The starting design is a 65-residue minibinder that lies across the strands and loops of a DUF5678 domain-containing protein from Acidobacteriota.

Target: MASADVDRIIEEARRLPPDDKRRLREALDREEQAKVQPSDRAVDLSRELRWIEEHRSEYAGQWVAVRGDRLLSNGPNGKEVYEAARAAGDESPFVTRIEPTDDLPFGGW

Starting design: GELRLTPDEALRRFPFPEPAGKDLFIEYEPDPDDGRGIVINAFLEDDDGNWEEVELDGPYEIDLD

Computed backbone of the complex, before any changes:
């Protein structure tokens, strides 16, 4: 790329106060080390989501950990639910909170 | 798999803004073919260990290298 432009940027960066230099470093690190990005790929959660819809009223207001059509754990605390599923041997369970019941009827889809 | 980020790390590595002061917990499925993880879900963890789901607007992946 244009090395004269980079040299100019470096000279301007040298004159920054220490806090601004740190801020600049952190911004550049964020750009170069961003490890989470949009993807064309998604995990297939069709079985898990179907299980959740079929059991929504039973577990309303709780967290669940699901693999396929199998409930691994459930409870009021998502971290504990995740950890219980991990202890049962599933390293990548689908963990989500089932919304508390509201006034709207929910038909099975 | 799991990736836990402090608030500062999340600002550096995750493209979404997040509420200040909470750790970001990202759950992913490893792809054995290319050293990446497909994000399953993401959560914010408060000081008491309570989780709140992050609403993702699309699929995401993690570079595990």
């Amino acid at each position: 790329m244009a090395s004269a432009d980079v040299d100019r940027i470096i000279e301007e960066a040298r004159r920054l106060p220490p806090d601004d230099k740190r801020r600049l470093r952190e911004a550049l690190d964020r750009e170069e080390q961003a490890k989470v990005q949009p993807s064309d790929r998604a995990v297939d959660l069709s079985r898990e989501l179907r299980w959740i819809e079929e059991h929504r009223s039973e577990y309303a207001g709780q967290w669940v950990a699901v693999r396929g059509d199998r409930l691994l754990s459930n409870g009021p605390n998502g971290k504990e639910v995740y950890e219980a599923a991990r202890a049962a041997g599933d390293e990548s369970p689908f963990v989500t909170r089932i919304e508390p019941t509201d006034d709207l009827p929910f038909g099975g889809w | 798999g799991e990736l836990r980020l402090t608030p500062d790390e999340a600002l550096r590595r995750f493209p979404f803004p997040e509420p200040a002061g909470k750790d970001l917990f990202i759950e992913y499925e490893p792809d054995p073919d290319d050293g990446r993880g497909i994000v399953i879900n993401a959560f914010l963890e408060d000081d008491d260990g309570n989780w709140e789901e992050v609403e993702l607007d699309g699929p995401y992946e993690i570079d595990l290298d």

Binder F43, W51 and E53 gather around target W63, while binder F25 and E27 rest on target Y82. Binder positions 59 to 63 run along the target's backbone from K35 to S39. Below, every substitution is in the binder, and the residues contacted are the target's. All structures and binding effects are computed, not measured, and may be mistaken.

## Mutant 1

The substitutions are E to L at position 27 (touching Y82 and P93), V to L at 39 (grazing V43), F to K at 43 (on W63 and V95) and W to M at 51 (on W63, G78, K79 and Y82). Introducing them sharply lowers predicted affinity. No reliable pose emerges; losing both rings against W63 is a plausible cause.

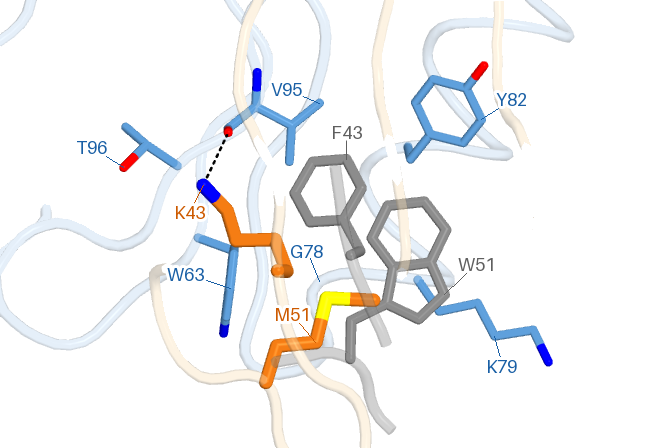
W to M at 51 and F to K at 43 near target W63, Y82 and V95, with old side chains gray, new ones orange and the target blue. Here and below, any dashes link polar atoms that lie close in one sampled model; the discussion ignores those that don't recur across predictions.

## Mutant 2

This mutant changes P to L at position 15, which grazes V36, and E to F at 27, on Y82 and P93. My read: probably a large loss in predicted affinity. The binder cannot be placed confidently, so contacts offer no explanation.

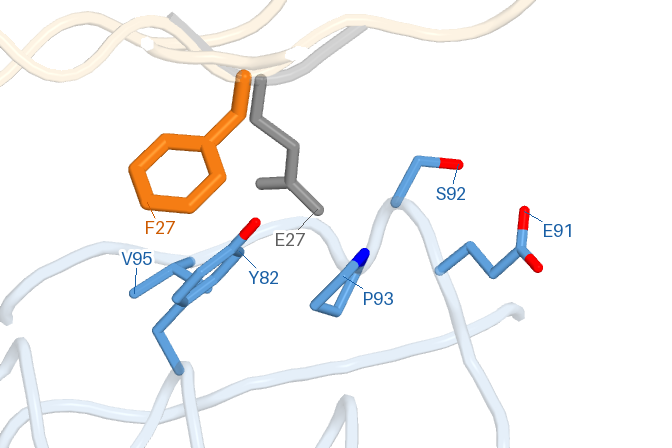
E to F at 27 near target Y82 and P93.

## Mutant 3

G to P at position 1 and E to M at 29 replace hydrogen-bond partners of S92. R to D at 13 sits near K35, and I to R at 38 against R41, A42 and V43. Together they leave the modelled hold tighter, and this becomes the incumbent. Binder P1 meets E91 and S92, M29 covers V43, and D13 and R38 bond to the backbones of V36 and A42 respectively. These gains may outweigh placing a positive charge beside target R41.

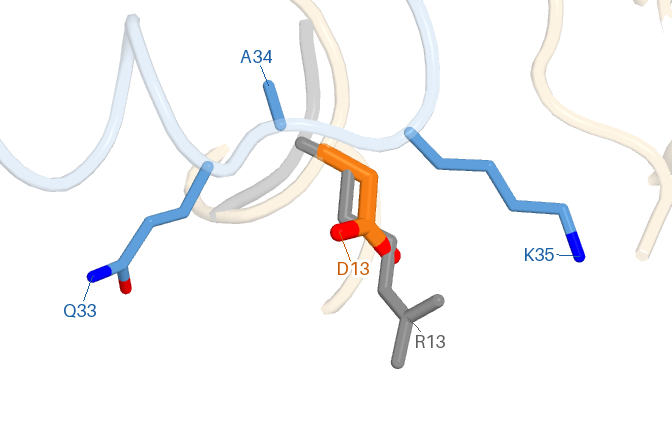
R to D at 13 near target Q33, A34 and K35.

## Mutant 4

Change: E to A at position 2 (bonded to Y82 and R86), D to P at 34 (paired with R41) and R to E at 38 (on R41 and A42). Predicted effect on the hold: much looser. There is no dependable pose, perhaps because salt bridges go and proline constrains a loop.

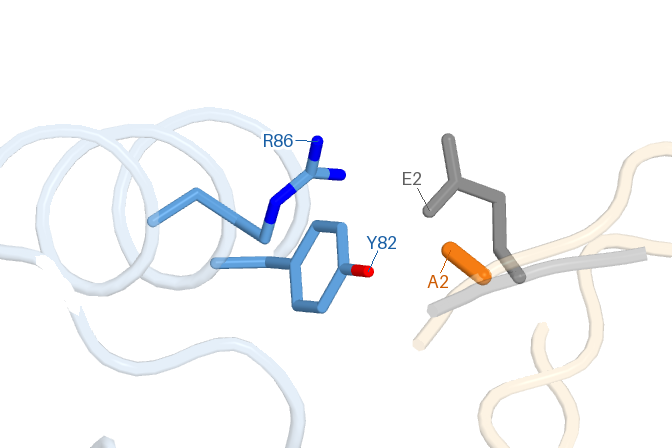
E to A at 2 near target Y82 and R86, overlaid on the earlier pose.

## Mutant 5

R to E at position 38 returns, with E to V at 2 (on Y82 and R86), P to Y at 15 (on V36) and W to F at 51 (on W63 and Y82). Introducing these greatly lowers computed affinity. The pose is uncertain; phenylalanine may underfill the tryptophan's site, but its effect is not isolated.

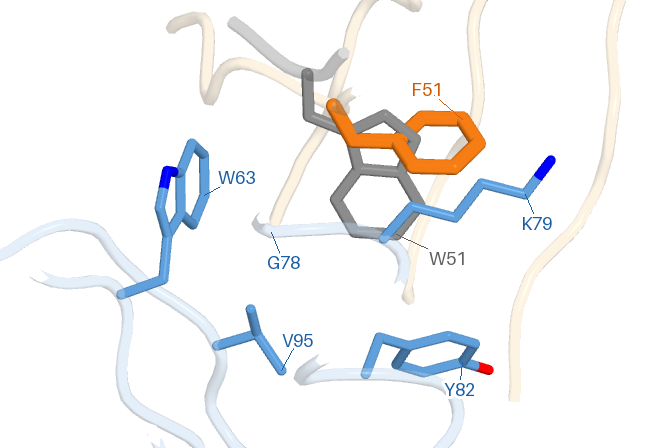
W to F at 51 near target W63, K79 and Y82, overlaid on the earlier pose.

## Mutant 6

Next come E to R at position 27 (on Y82 and P93), D to G at 34 (paired with R41) and D to N at 63 (backbone-bonded to K35). My read: probably a loss in predicted affinity. Positions 27 and 63 keep their partners, but glycine releases R41 and binder E53 loses packing on W63 and T96. Either loss could be responsible.

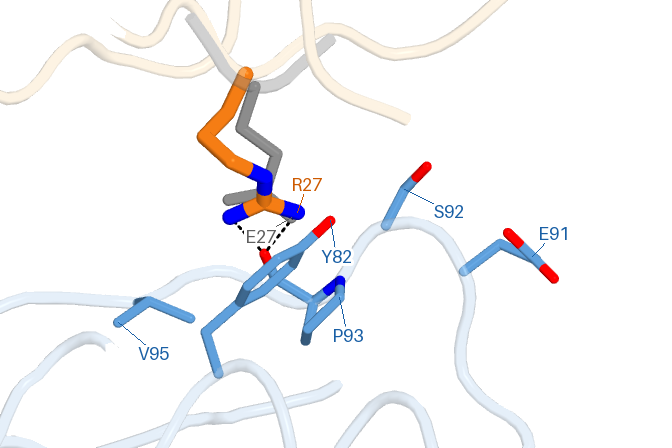
E to R at 27 near target Y82 and P93.

## Mutant 7

E to N at position 61 alters a partner of Q37, S39 and R41, and I to M at 62 a neighbour of K35. The pair leaves the predicted hold about as it was, and the incumbent stays. Asparagine loses the R41 salt bridge but keeps the Q37 backbone bond, while methionine adds V36. The bridge may be dispensable, or offset by packing.

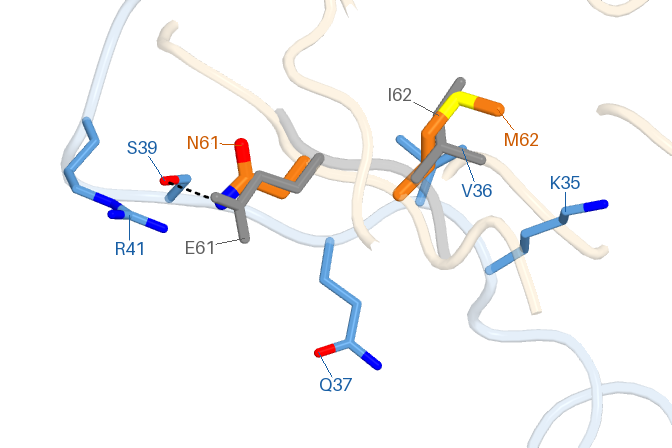
E to N at 61 and I to M at 62 near target K35, Q37 and R41.

## Mutant 8

Change: P to G at position 1 (on E91 and S92), M to E at 29 (on V43), R to L at 38 (on R41 and A42) and N to D at 50 (bonded to N77). Expected effect on the hold: looser. Glycine regains backbone bonds, glutamate pairs with R67, leucine meets R41 and V43, and the N77 bond survives. These apparently cannot replace the earlier packing and A42 bond.

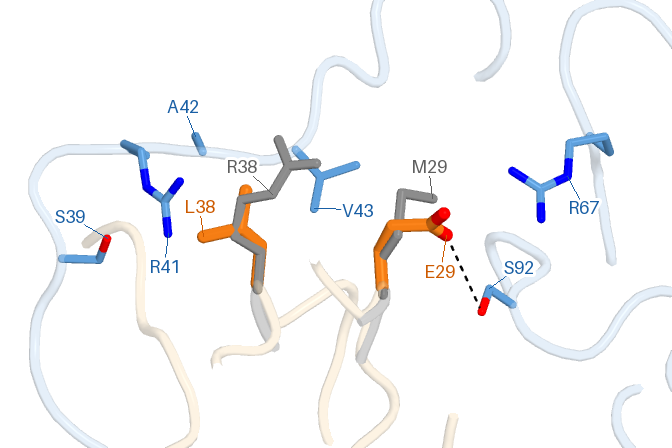
R to L at 38 and M to E at 29 near target R41, V43 and R67.

## Mutant 9

N to S at position 41, bonded to the V95 backbone, accompanies Y to D at 60, lying on V36, Q37 and P38. Introducing both lowers predicted affinity steeply. No trustworthy pose results; serine may be too short, and aspartate cannot supply a ring's broad surface.

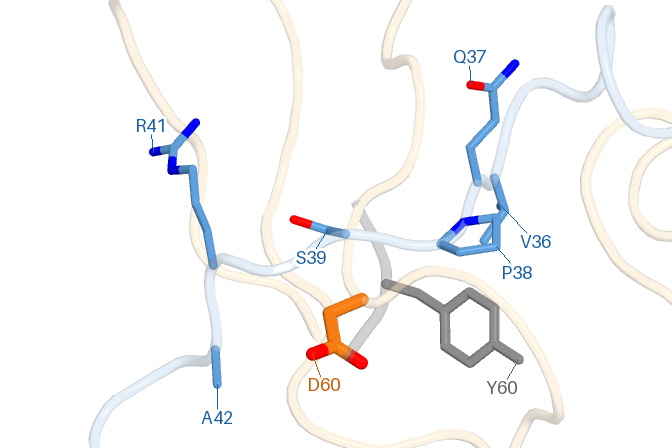
Y to D at 60 near target V36, Q37 and P38, overlaid on the earlier pose.

## Mutant 10

Here M to F at position 29, on V43, joins N to H at 41, bonded to V95. My read: probably a large loss in computed affinity. The placement is unresolved. Both mutants that replace binder N41 fare badly, suggesting its bond matters, though neither changes it alone.

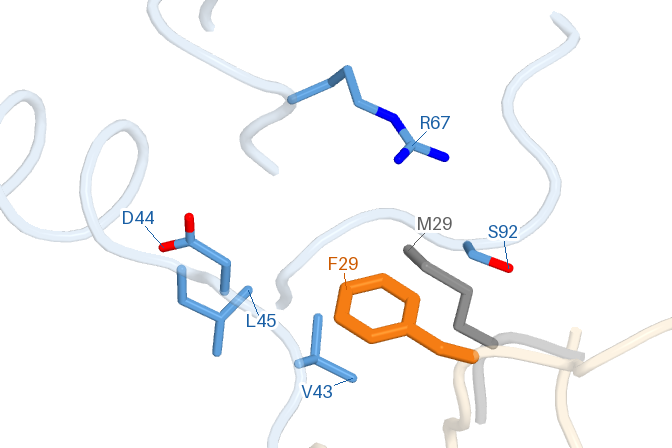
M to F at 29 near target V43 and S92, overlaid on the earlier pose.

## Mutant 11

The substitutions are E to M at position 2 (bonded to Y82 and R86), I to L at 26 (grazing V36) and I to V at 62 (on K35). They leave the predicted hold tighter and are carried forward. Methionine rests on Y82, leucine reaches V36, and valine draws back from K35. Nonpolar packing seems to repay the lost polar bonds.

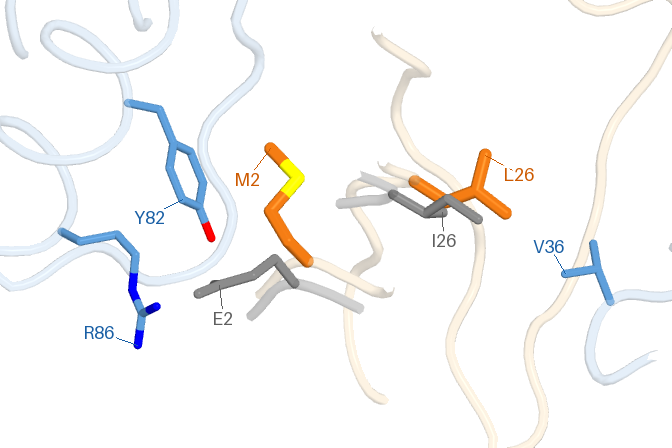
E to M at 2 and I to L at 26 near target V36, Y82 and R86.

## Mutant 12

Change: F to L at position 14 (on V36), F to W at 43 (on W63 and V95), E to R at 53 (on W63, T96 and R97) and E to Q at 61 (on Q37, S39 and R41). Modelled effect on the hold: far looser. Leucine keeps V36, but tryptophan loses V95, glutamine loses R41, and arginine only brushes F94 and T96. Disengaging from that target strand is a likely cause.

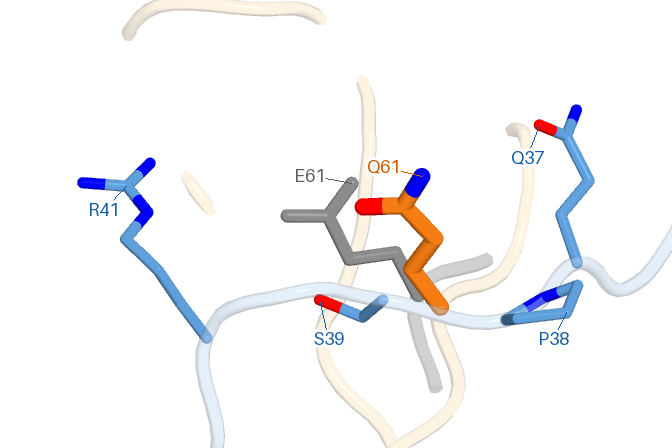
E to Q at 61 near target Q37, S39 and R41.

## Mutant 13

F to L at position 14, on V36, now comes with D to T at 23, which has no lasting target contact. Introducing them raises predicted affinity, giving a new incumbent. Leucine only skims V36 and threonine stays clear, so the benefit may be indirect: binder E9 gains a salt bridge to K35, and binder D13 a bond to the V36 backbone.

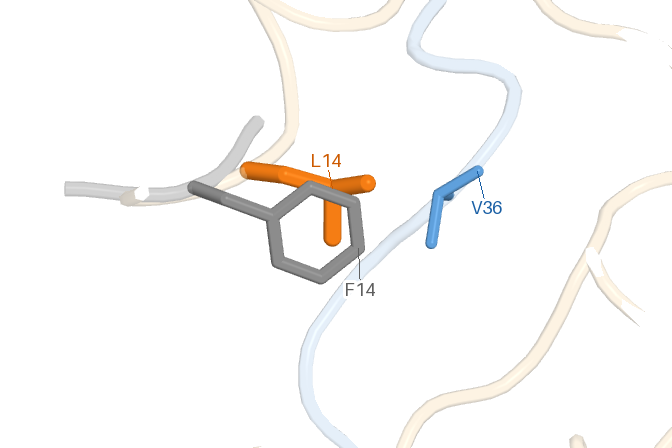
F to L at 14 near target V36.

## Mutant 14

This mutant combines M to F at position 2 (on Y82), L to V at 14 (skimming V36) and E to R at 53 (on W63, T96 and R97). My read: probably a large loss in predicted affinity. Phenylalanine and valine contact Y82 and V36 respectively, but arginine retains only packing on T96. Its missing hydrogen bonds and the lost K35 salt bridge are likely contributors.

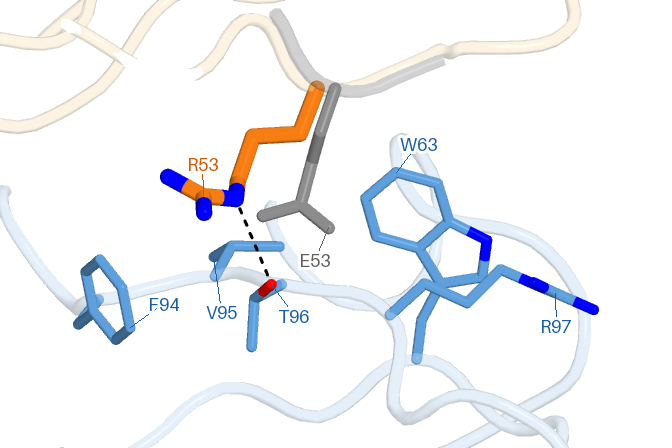
E to R at 53 near target W63, T96 and R97.

## Mutant 15

M to R at position 2, on Y82, accompanies D to R at 13, which engages A34, K35 and V36. They leave the computed hold looser. Binder R2 adds a salt bridge to E83, but binder R13 keeps only V36, and binder E9 releases K35. Positive charge may be unwelcome beside that lysine.

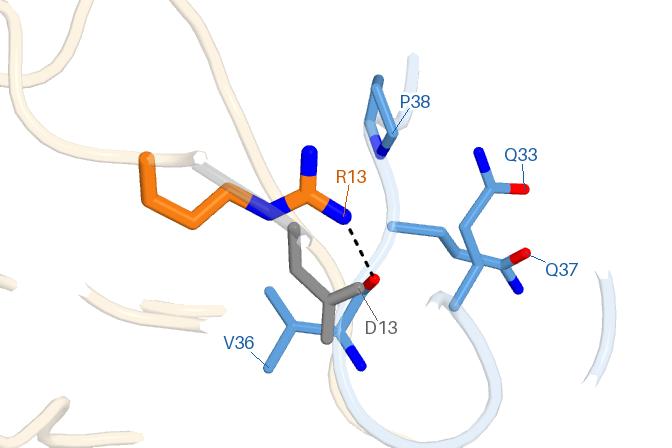
D to R at 13 near target V36 and Q37, with the old binder overlaid on the new pose.

## Mutant 16

Change: L to M at position 5 and L to V at 26 (both on V36), V to E at 39 (grazing V43) and P to E at 59 (on S39, R41 and A42). Predicted effect on the hold: much looser. Positions 5 and 39 keep their contacts, but 26 loses V36 and 59 retains only its S39 backbone bond. Lost packing probably contributes, as may the broken K35 salt bridge.

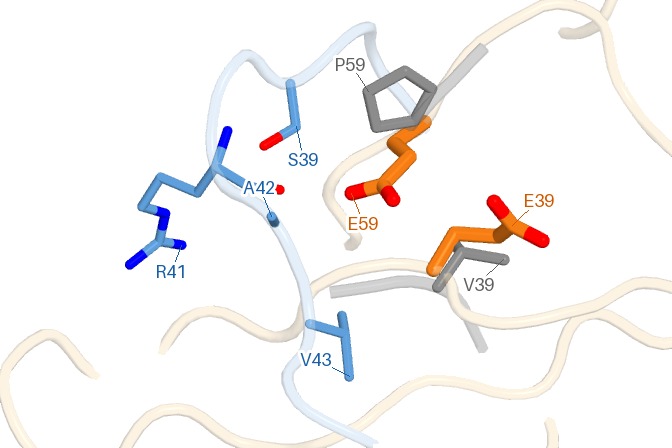
P to E at 59 and V to E at 39 near target S39, R41 and V43, with the old binder overlaid on the new pose.

## Mutant 17

The substitutions are L to P at position 14 (skimming V36), M to Q at 29 (on V43 and S92) and E to K at 53 (on W63, T96 and R97). Introducing them lowers expected affinity. Proline meets V36 and glutamine keeps its partners, but lysine holds only T96 and binder D13 loses its backbone partners' hydrogen bonds. Both losses may count.

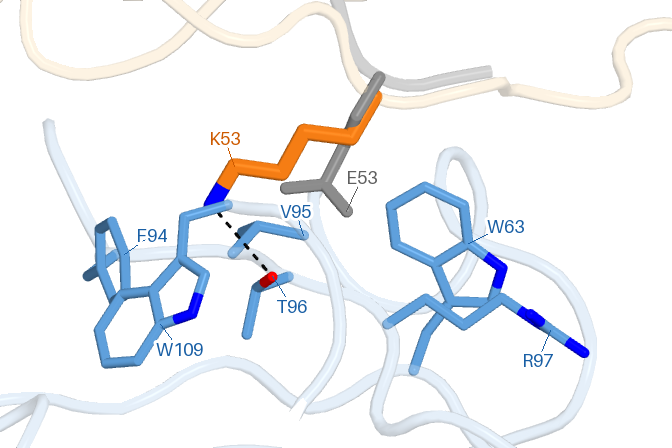
E to K at 53 near target W63, T96 and R97.

## What the target wants

Mutant 13, which inherits the substitutions of mutants 3 and 11, is best overall. It has a confident modelled interface and is predicted to bind far better than the start.

Final design: PMLRLTPDEALRDLPFPEPAGKTLFLEYMPDPDDGRGRVINAFLEDDDGNWEEVELDGPYEVDLD

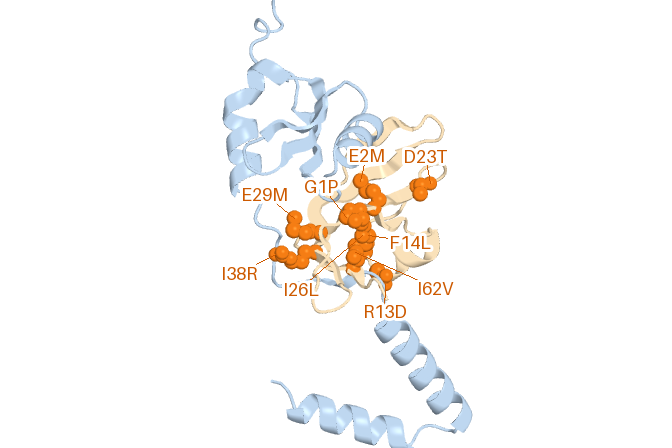
The final complex, with the target pale blue, the binder pale orange and side chains that differ from the start as orange spheres.

The predictions favor nonpolar packing from binder P1, M2, L26 and M29 onto target S92, Y82, V36 and V43 respectively. They also favor acidic binder residues at 9 and 13 near target K35, and accept leucine at 14 and arginine at 38.

They support keeping the binder's aromatic F43 and W51 against target W63, its hydrogen-bonding N41 and E53 along target V95 to R97, and its P59 and Y60 rings along target V36 to A42. Binder position 61 appears to tolerate a neutral polar side chain.

They disfavor mutants that put positive charge at 53, put acids at 38, 59 or 60, or replace binder E27, D34, N41, F43 or W51. Because every mutant carries more than one substitution, each of these preferences remains an inference.